# Designing a minibinder against an archaeal DUF6998 protein

The target is a DUF6998 domain-containing protein from an Altiarchaeales archaeon.

Target sequence: MESKQSIQKTFNEAQKQIKKLWKIQNKLSKLTTEKGDPYNRSLRILPDFVEAYACDRFNLKLSKNRNEPGYDCIDDDNKKYQIKYTVLKSKNGKERFSSYINNLKLDKFDYLIIVILNEKYEIKEVYKIPSNDLRNKKLYKFLSKDETTFKIGQAIEELRSSEYKVKR

Starting binder sequence: SIADALARRSKELDRLIDEQGDVEALYVYIKILLAYIAGRDELDVEFRGRSYHLRSMGEMLRFSDMMIEDLRRRQ

Modelled complex:
């Protein structure tokens, strides 16, 4: 395993290159009306970016066994983590998330990591939430009835003042 | 070291991709950087109409060398 300095340098390089890709894709999007351009789908890179971030930030290892899609990573204590992201658009002081946090299986992980990015792929907010707290009174009201969807837009103000907020 | 090998290739890839505006190469370069950070030992990429299954960081570094050679030929 490589040094922490090497990982951080590579992370900084990746962020730089992702910003370039986003700029090119946004420019191309304005010049074409075609849906589904494979090179203009920034969503294809974001899961990988967020996963890499979480592994570095929380000292996690990617799960090598892909037998269940309910978690992505494991820490040194064998706690299971589900990594999710959404993009926050801010226009005229109005905040709008690109998506809910979907496809949760609360029985399959110990922690949910929510990474909030802006449109420039900059990580702005990060939350680490025990799965049990999603079910309980603090955050239960923001789960869908089937518990697969977390309504980040409704929850965000409470999350910003909560113990779940990860510093910096 | 793997870190030094990646850093050397990164400098050259960054330069060549920027000079040519090669979006396809940029995408693959980013995926390799992210694989290194996450400690992935496998990566599927498409490049110049072909699919590749890279089965180690060593294979990703060799693929980076192939990408550099491809970009040099296109200059």
């Amino acid at each position: 395993m490589e040094s922490k300095q090497s990982i951080q340098k590579t992370f900084n390089e990746a962020q730089k290159q992702i910003k370039k890709l986003w700029k090119i894709q946004n420019k191309l999007s304005k010049l074409t009306t075609e849906k589904g351009d494979p090179y203009n789908r920034s969503l294809r890179i974001l899961p990988d970016f967020v996963e890499a971030y979480a592994c570095d930030r929380f000292n996690l290892k990617l799960s090598k066994n892909r037998n269940e899609p309910g978690y992505d990573c494991i820490d040194d204590d064998n706690k299971k983590y589900q990594i999710k992201y959404t993009v926050l658009k801010s226009k005229n002081g109005k905040e709008r998330f690109s998506s809910y946090i979907n496809n949760l299986k609360l029985d399959k992980f110990d922690y949910l990591i929510i990474v909030i990015l802006n449109e420039k792929y900059e990580i702005k907010e990060v939350y680490k939430i025990p799965s049990n707290d999603l079910r309980n009174k603090k955050l239960y009201k923001f789960l869908s009835k089937d518990e697969t969807t977390f309504k980040i837009g409704q929850a965000i103000e409470e999350l910003r003042s909560s113990e779940y907020k990860v510093k910096r | 070291s793997i870190a030094d090998a990646l850093a050397r290739r990164s400098k050259e890839l960054d330069r060549l991709i920027d000079e040519q505006g090669d979006v396809e190469a940029l995408y693959v370069y980013i995926k390799i950087l992210l694989a290194y950070i996450a400690g992935r030992d496998e990566l599927d990429v498409e490049f110049r109409g072909r699919s590749y299954h890279l089965r180690s960081m060593g294979e990703m570094l060799r693929f980076s060398d192939m990408m550099i050679e491809d970009l040099r030929r296109r200059q």

All structures and binding outcomes here are computed predictions, with no affinity measurements behind them.

## Round 1: V23F + Y27F

V23F + Y27F is predicted to be harmless but no improvement, so the starting design remains the incumbent. Both changes lie in the binder's second helix. V23 rests against target I24 and Y39, whereas the larger phenylalanine meets target L21, I24 and R41. Binder position 27 touches target I45 with or without its hydroxyl.

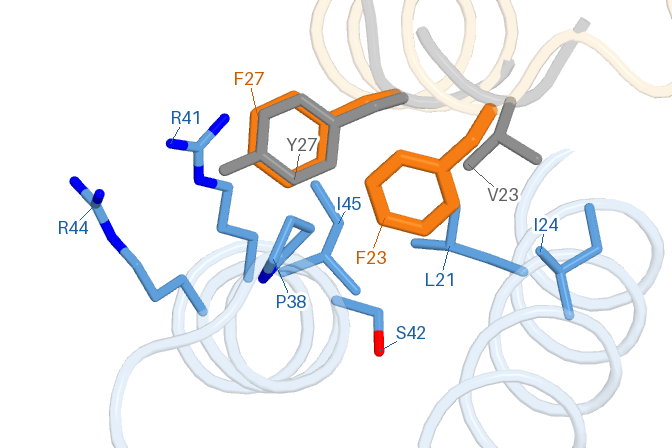
V23F + Y27F near target L21, I24, R41 and I45, with old side chains gray, new ones orange and target residues blue. Dashes in these pictures mark polar contacts in a single prediction; the text follows the consensus of the predictions, so the two can differ.

## Round 2: Y36F + I37V

Y36F + I37V is predicted to stabilize the complex and becomes the incumbent. Binder F36 gives up tyrosine's hydrogen bond to target S6 but stays against E2, I7 and T10. Binder V37, though smaller than isoleucine, keeps target T10, F11 and A52 and adds I7.

Elsewhere, binder L34 reaches target A14, and backbone hydrogen bonds link binder A3 to target E2 and binder A38 to target L62. The second helix may be seating more closely, though neither change can be credited alone.

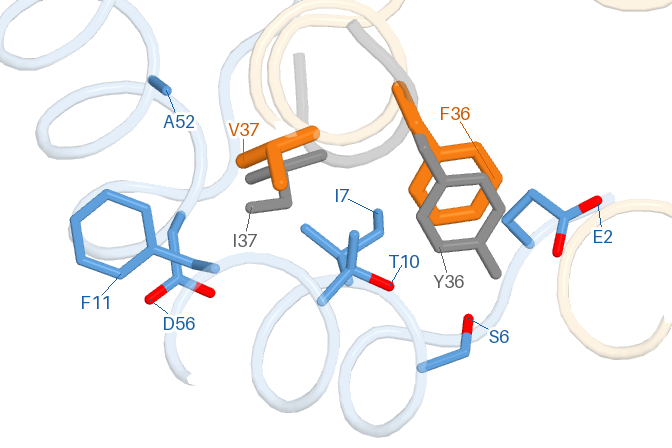
Y36F + I37V beside target S6, I7, T10, F11 and A52.

## Round 3: E24V + L34F

The prediction for E24V + L34F is severely harmful, and the binder can no longer be placed reliably. In the incumbent, binder E24 only grazes target R41, while L34 nestles among target A14, D48, F49 and A52. A rigid ring may fit that enclosed site poorly.

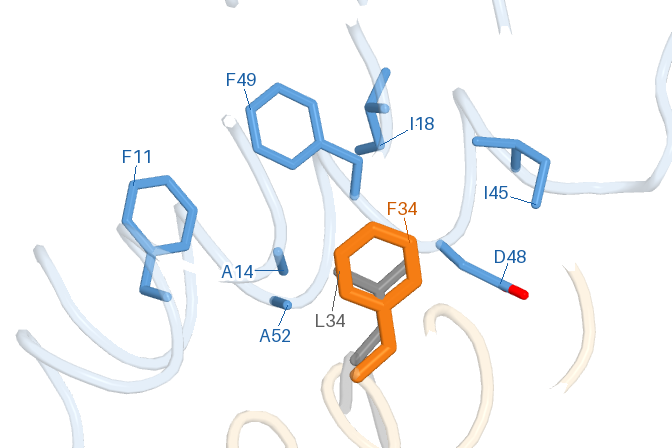
L34F among target A14, D48, F49 and A52.

## Round 4: K31L + L34F

K31L + L34F is predicted to destabilize the complex greatly, again leaving the binding geometry uncertain. Binder K31 lies against target I45 and forms a salt bridge with D48, which leucine cannot do. L34F recurs from round 3, making it a suspect, but it is never tested alone.

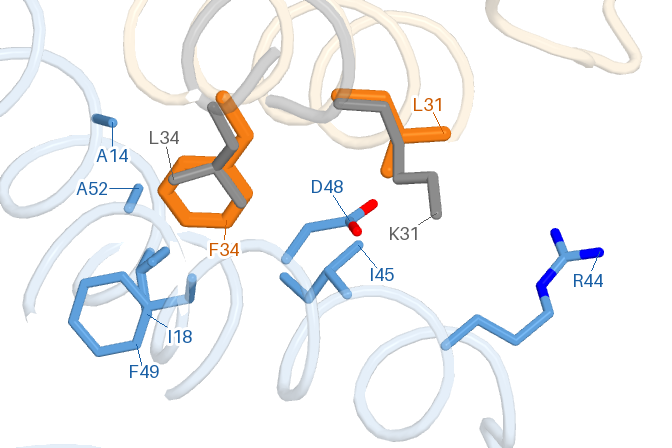
K31L + L34F near target I45, D48, F49 and A52.

## Round 5: D14I + Y29E

A large destabilization is predicted for D14I + Y29E. Binder D14, on the first helix, forms salt bridges with target K16 and K20 and a hydrogen bond with Q17, despite the nearby negative charge of E13. Isoleucine offers only nonpolar contact with target E13 and Q17.

Binder Y29 hydrogen-bonds to target E13 and leans on Q17; glutamate finds no lasting partner and may be repelled by E13. The backbone bond between binder A38 and target L62 also disappears.

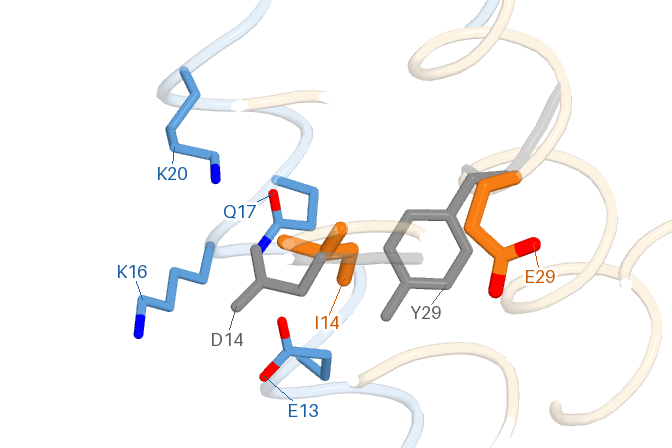
D14I + Y29E facing target E13, K16, Q17 and K20.

## Round 6: D14I + A38W

D14I + A38W is predicted to be very harmful, with no dependable binding arrangement. Isoleucine again removes the charge that pairs with target K16 and K20. Binder A38, at the end of the second helix, sits close against target L62, where tryptophan may be too bulky.

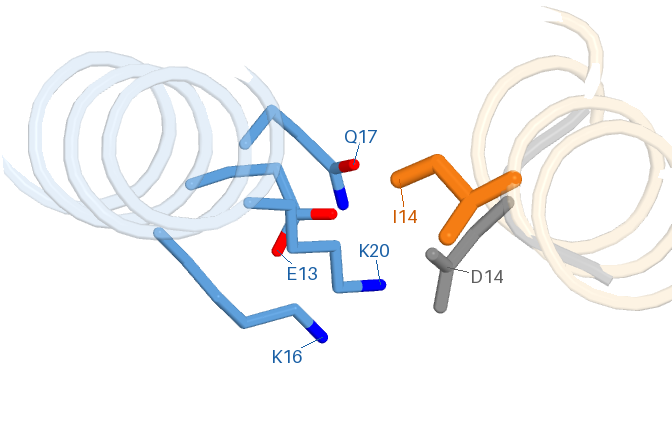
D14I near target E13, K16, Q17 and K20, with the variant overlaid on the incumbent's pose.

## Round 7: I30A + V37L

With I30A + V37L, the complex is predicted to be strongly destabilized, and the binder's placement is unresolved. Binder I30 spans target Q17, I18, L21 and I45, a largely nonpolar patch that alanine probably cannot cover. Leucine at binder position 37 also puts a longer side chain where valine fits against target I7, T10, F11 and A52.

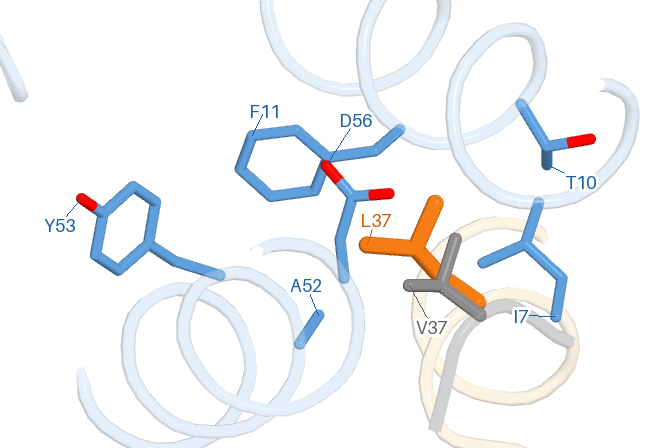
V37L beside target I7, T10, F11 and A52, with the variant overlaid on the incumbent's pose.

## Round 8: Y29F + V37I

Y29F + V37I is predicted to be highly harmful. Binder F29 lacks the hydroxyl that bonded to target E13 and makes no steady contact, while I37 loses target I7. Salt bridges from binder D18 to target K20 and binder K31 to target D48 vanish. New contacts along the first helix, including a salt bridge from binder D4 to target K9, apparently do not compensate.

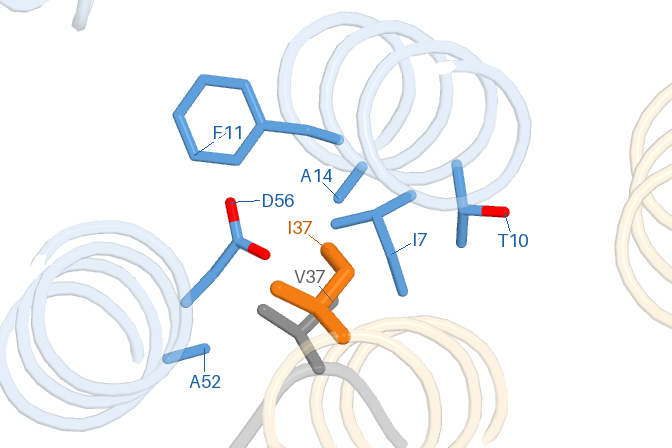
V37I near target I7, T10, F11 and A52.

## Round 9: L33I + F36L

Severe destabilization is predicted for L33I + F36L, and no trustworthy arrangement emerges. The incumbent's L33 covers target T10, E13 and A14, and its F36 covers target E2, I7 and T10. Both replacements are hydrophobic, so shape may be the issue: isoleucine branches nearer the backbone, and leucine lacks the broad ring.

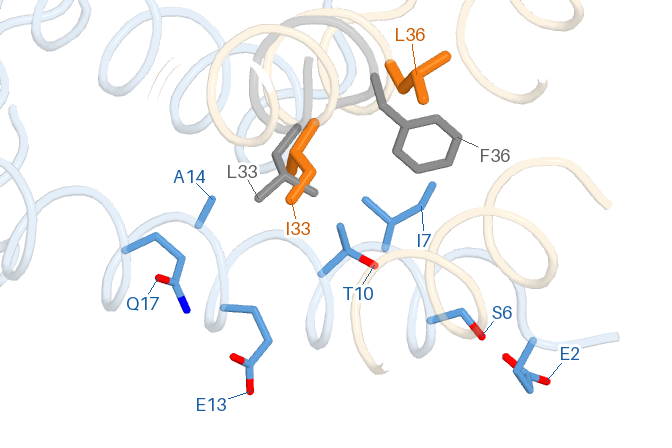
L33I + F36L along target E2, I7, T10, E13 and A14.

## Round 10: L34I + F36L

L34I + F36L is also predicted to be very harmful. Binder I34 keeps target D48 and F49 but loses A14 and A52, and binder L36 only brushes target I7 and T10. The salt bridge from binder K31 and the backbone bond from binder A38 are lost too, suggesting a looser second helix.

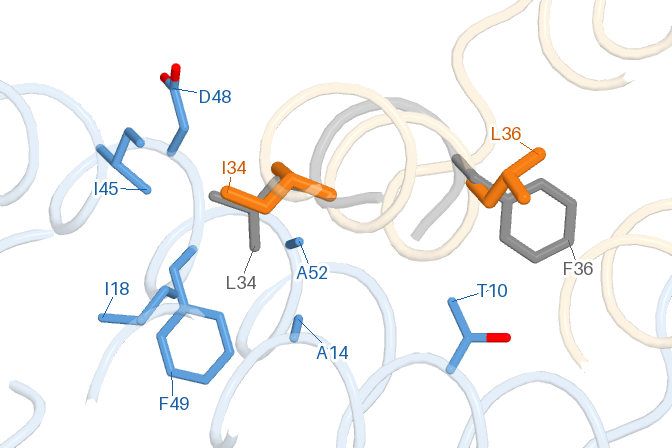
L34I + F36L near target T10, A14, D48, F49 and A52.

## Round 11: L33Y + L34A

L33Y + L34A is predicted to destabilize the complex sharply, leaving its geometry in doubt. Binder Y33 may crowd the surface around target T10 and A14, while binder A34 probably leaves a gap near target F49. Every replacement tried for either leucine belongs to a poorly performing pair.

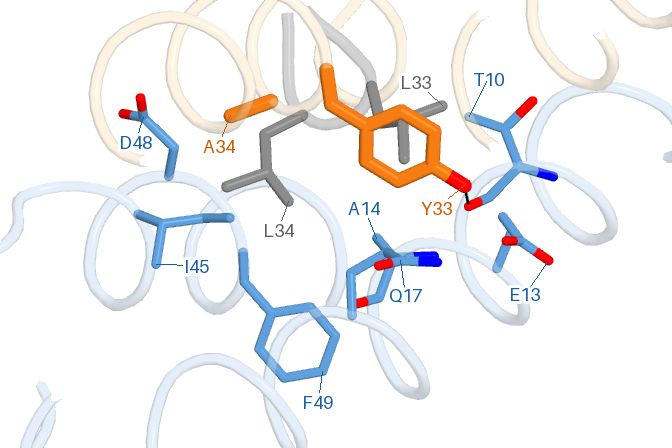
L33Y + L34A beside target T10, E13, A14, D48 and F49.

## Round 12: L6F + D14E

The predicted effect of L6F + D14E is strongly harmful. Binder position 6 hardly reaches target T10 before or after, and binder E14 retains aspartate's polar links to target K16, Q17 and K20. Binder Y29 loses its bond to target E13, and binder F36 loses target I7, but these contacts do not clearly explain so large a drop.

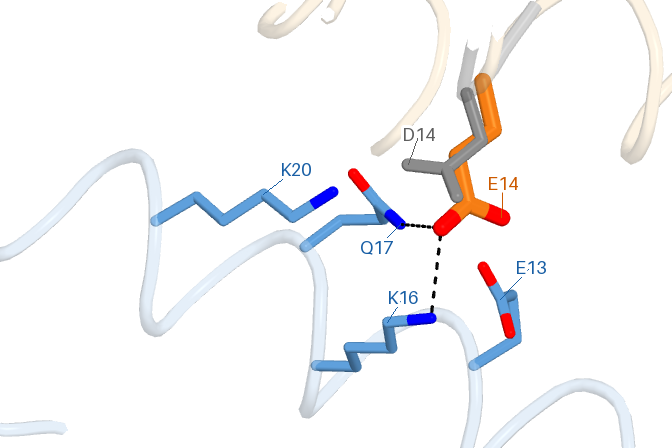
D14E facing target E13, K16, Q17 and K20.

## Round 13: I2L + V37I

I2L + V37I is predicted to destabilize the complex substantially. Either residue at binder position 2 just skims target E2. As in round 8, binder I37 misses target I7. Binder Y27 loses target R41, L34 loses target A14, and A38 loses its backbone bond to target L62. This partly reverses round 2's gains, suggesting that valine suits the site better.

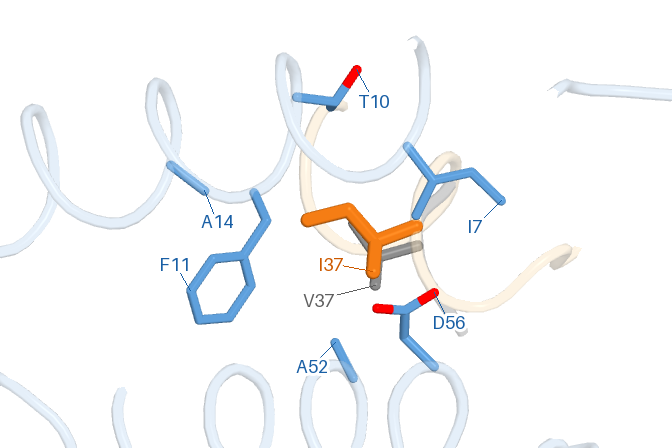
V37I among target I7, T10, F11 and A52.

## Round 14: D22A + Y29W

D22A + Y29W is predicted to be helpful and becomes the incumbent. Binder position 22, in a loop, has no stable target contact before or after. Binder W29 gives up the hydrogen bond to target E13 and only grazes Q17, but binder S10 now touches E13 and hydrogen-bonds to it. That bond also appears in round 8, so it cannot guarantee a gain, and the contacts leave this improvement largely unexplained.

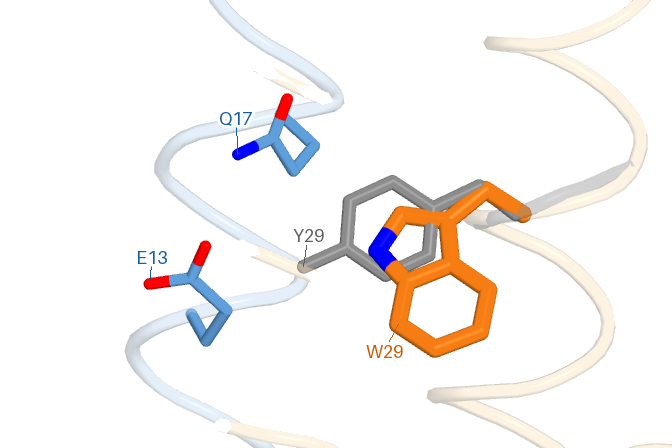
Y29W near target E13 and Q17.

## Round 15: S10K + A38Y

S10K + A38Y is predicted to be severely harmful. Binder K10 still touches target E13 but loses serine's hydrogen bond and brings positive charge near target K16, whose salt bridge with binder D14 disappears. Binder Y38 reaches target E51 and A52 as well as L62, yet forfeits the backbone bond to L62. As with tryptophan, bulk may prevent a close approach.

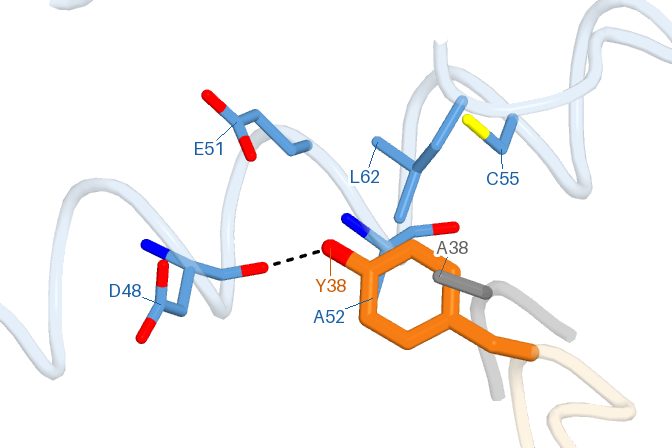
A38Y beside target E51, A52 and L62.

## What this target wants from a binder

The best design is round 14's, carrying D22A + Y29W + Y36F + I37V. It is predicted to bind far better than the start, with a confidently modelled interface.

Final binder sequence: SIADALARRSKELDRLIDEQGAVEALYVWIKILLAFVAGRDELDVEFRGRSYHLRSMGEMLRFSDMMIEDLRRRQ

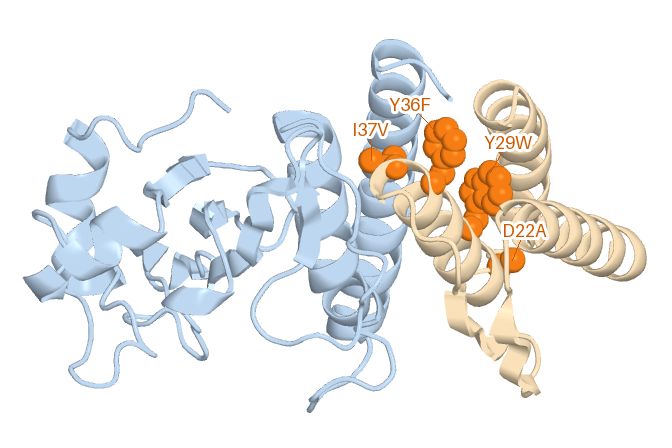
The final complex, with the target pale blue, the binder pale orange and side chains that differ from the start as orange spheres.

The predictions favor a closely fitted hydrophobic face on the binder's second helix. Binder L26 and I30 cover the region around target L21, L33 and L34 flank target A14, and F36 and V37 meet target I7 and T10. Leucine is favored at 33 and 34, phenylalanine at 36, compact valine at 37, and small alanine at 38, where the backbone bonds to target L62.

Around this face, the favored design pairs complementary charges: binder D14 with target K16 and K20, binder D18 with target K20, binder K31 with target D48, and binder R40 with target D48 and E51. Binder S10 supplies a hydrogen bond to target E13.

The predictions argue against large rings at binder positions 34 and 38, longer side chains at 37, shrinking 30 or 36, and replacing D14. Even conservative swaps can fare badly. Because every change comes paired with another, these preferences for individual positions remain inferences.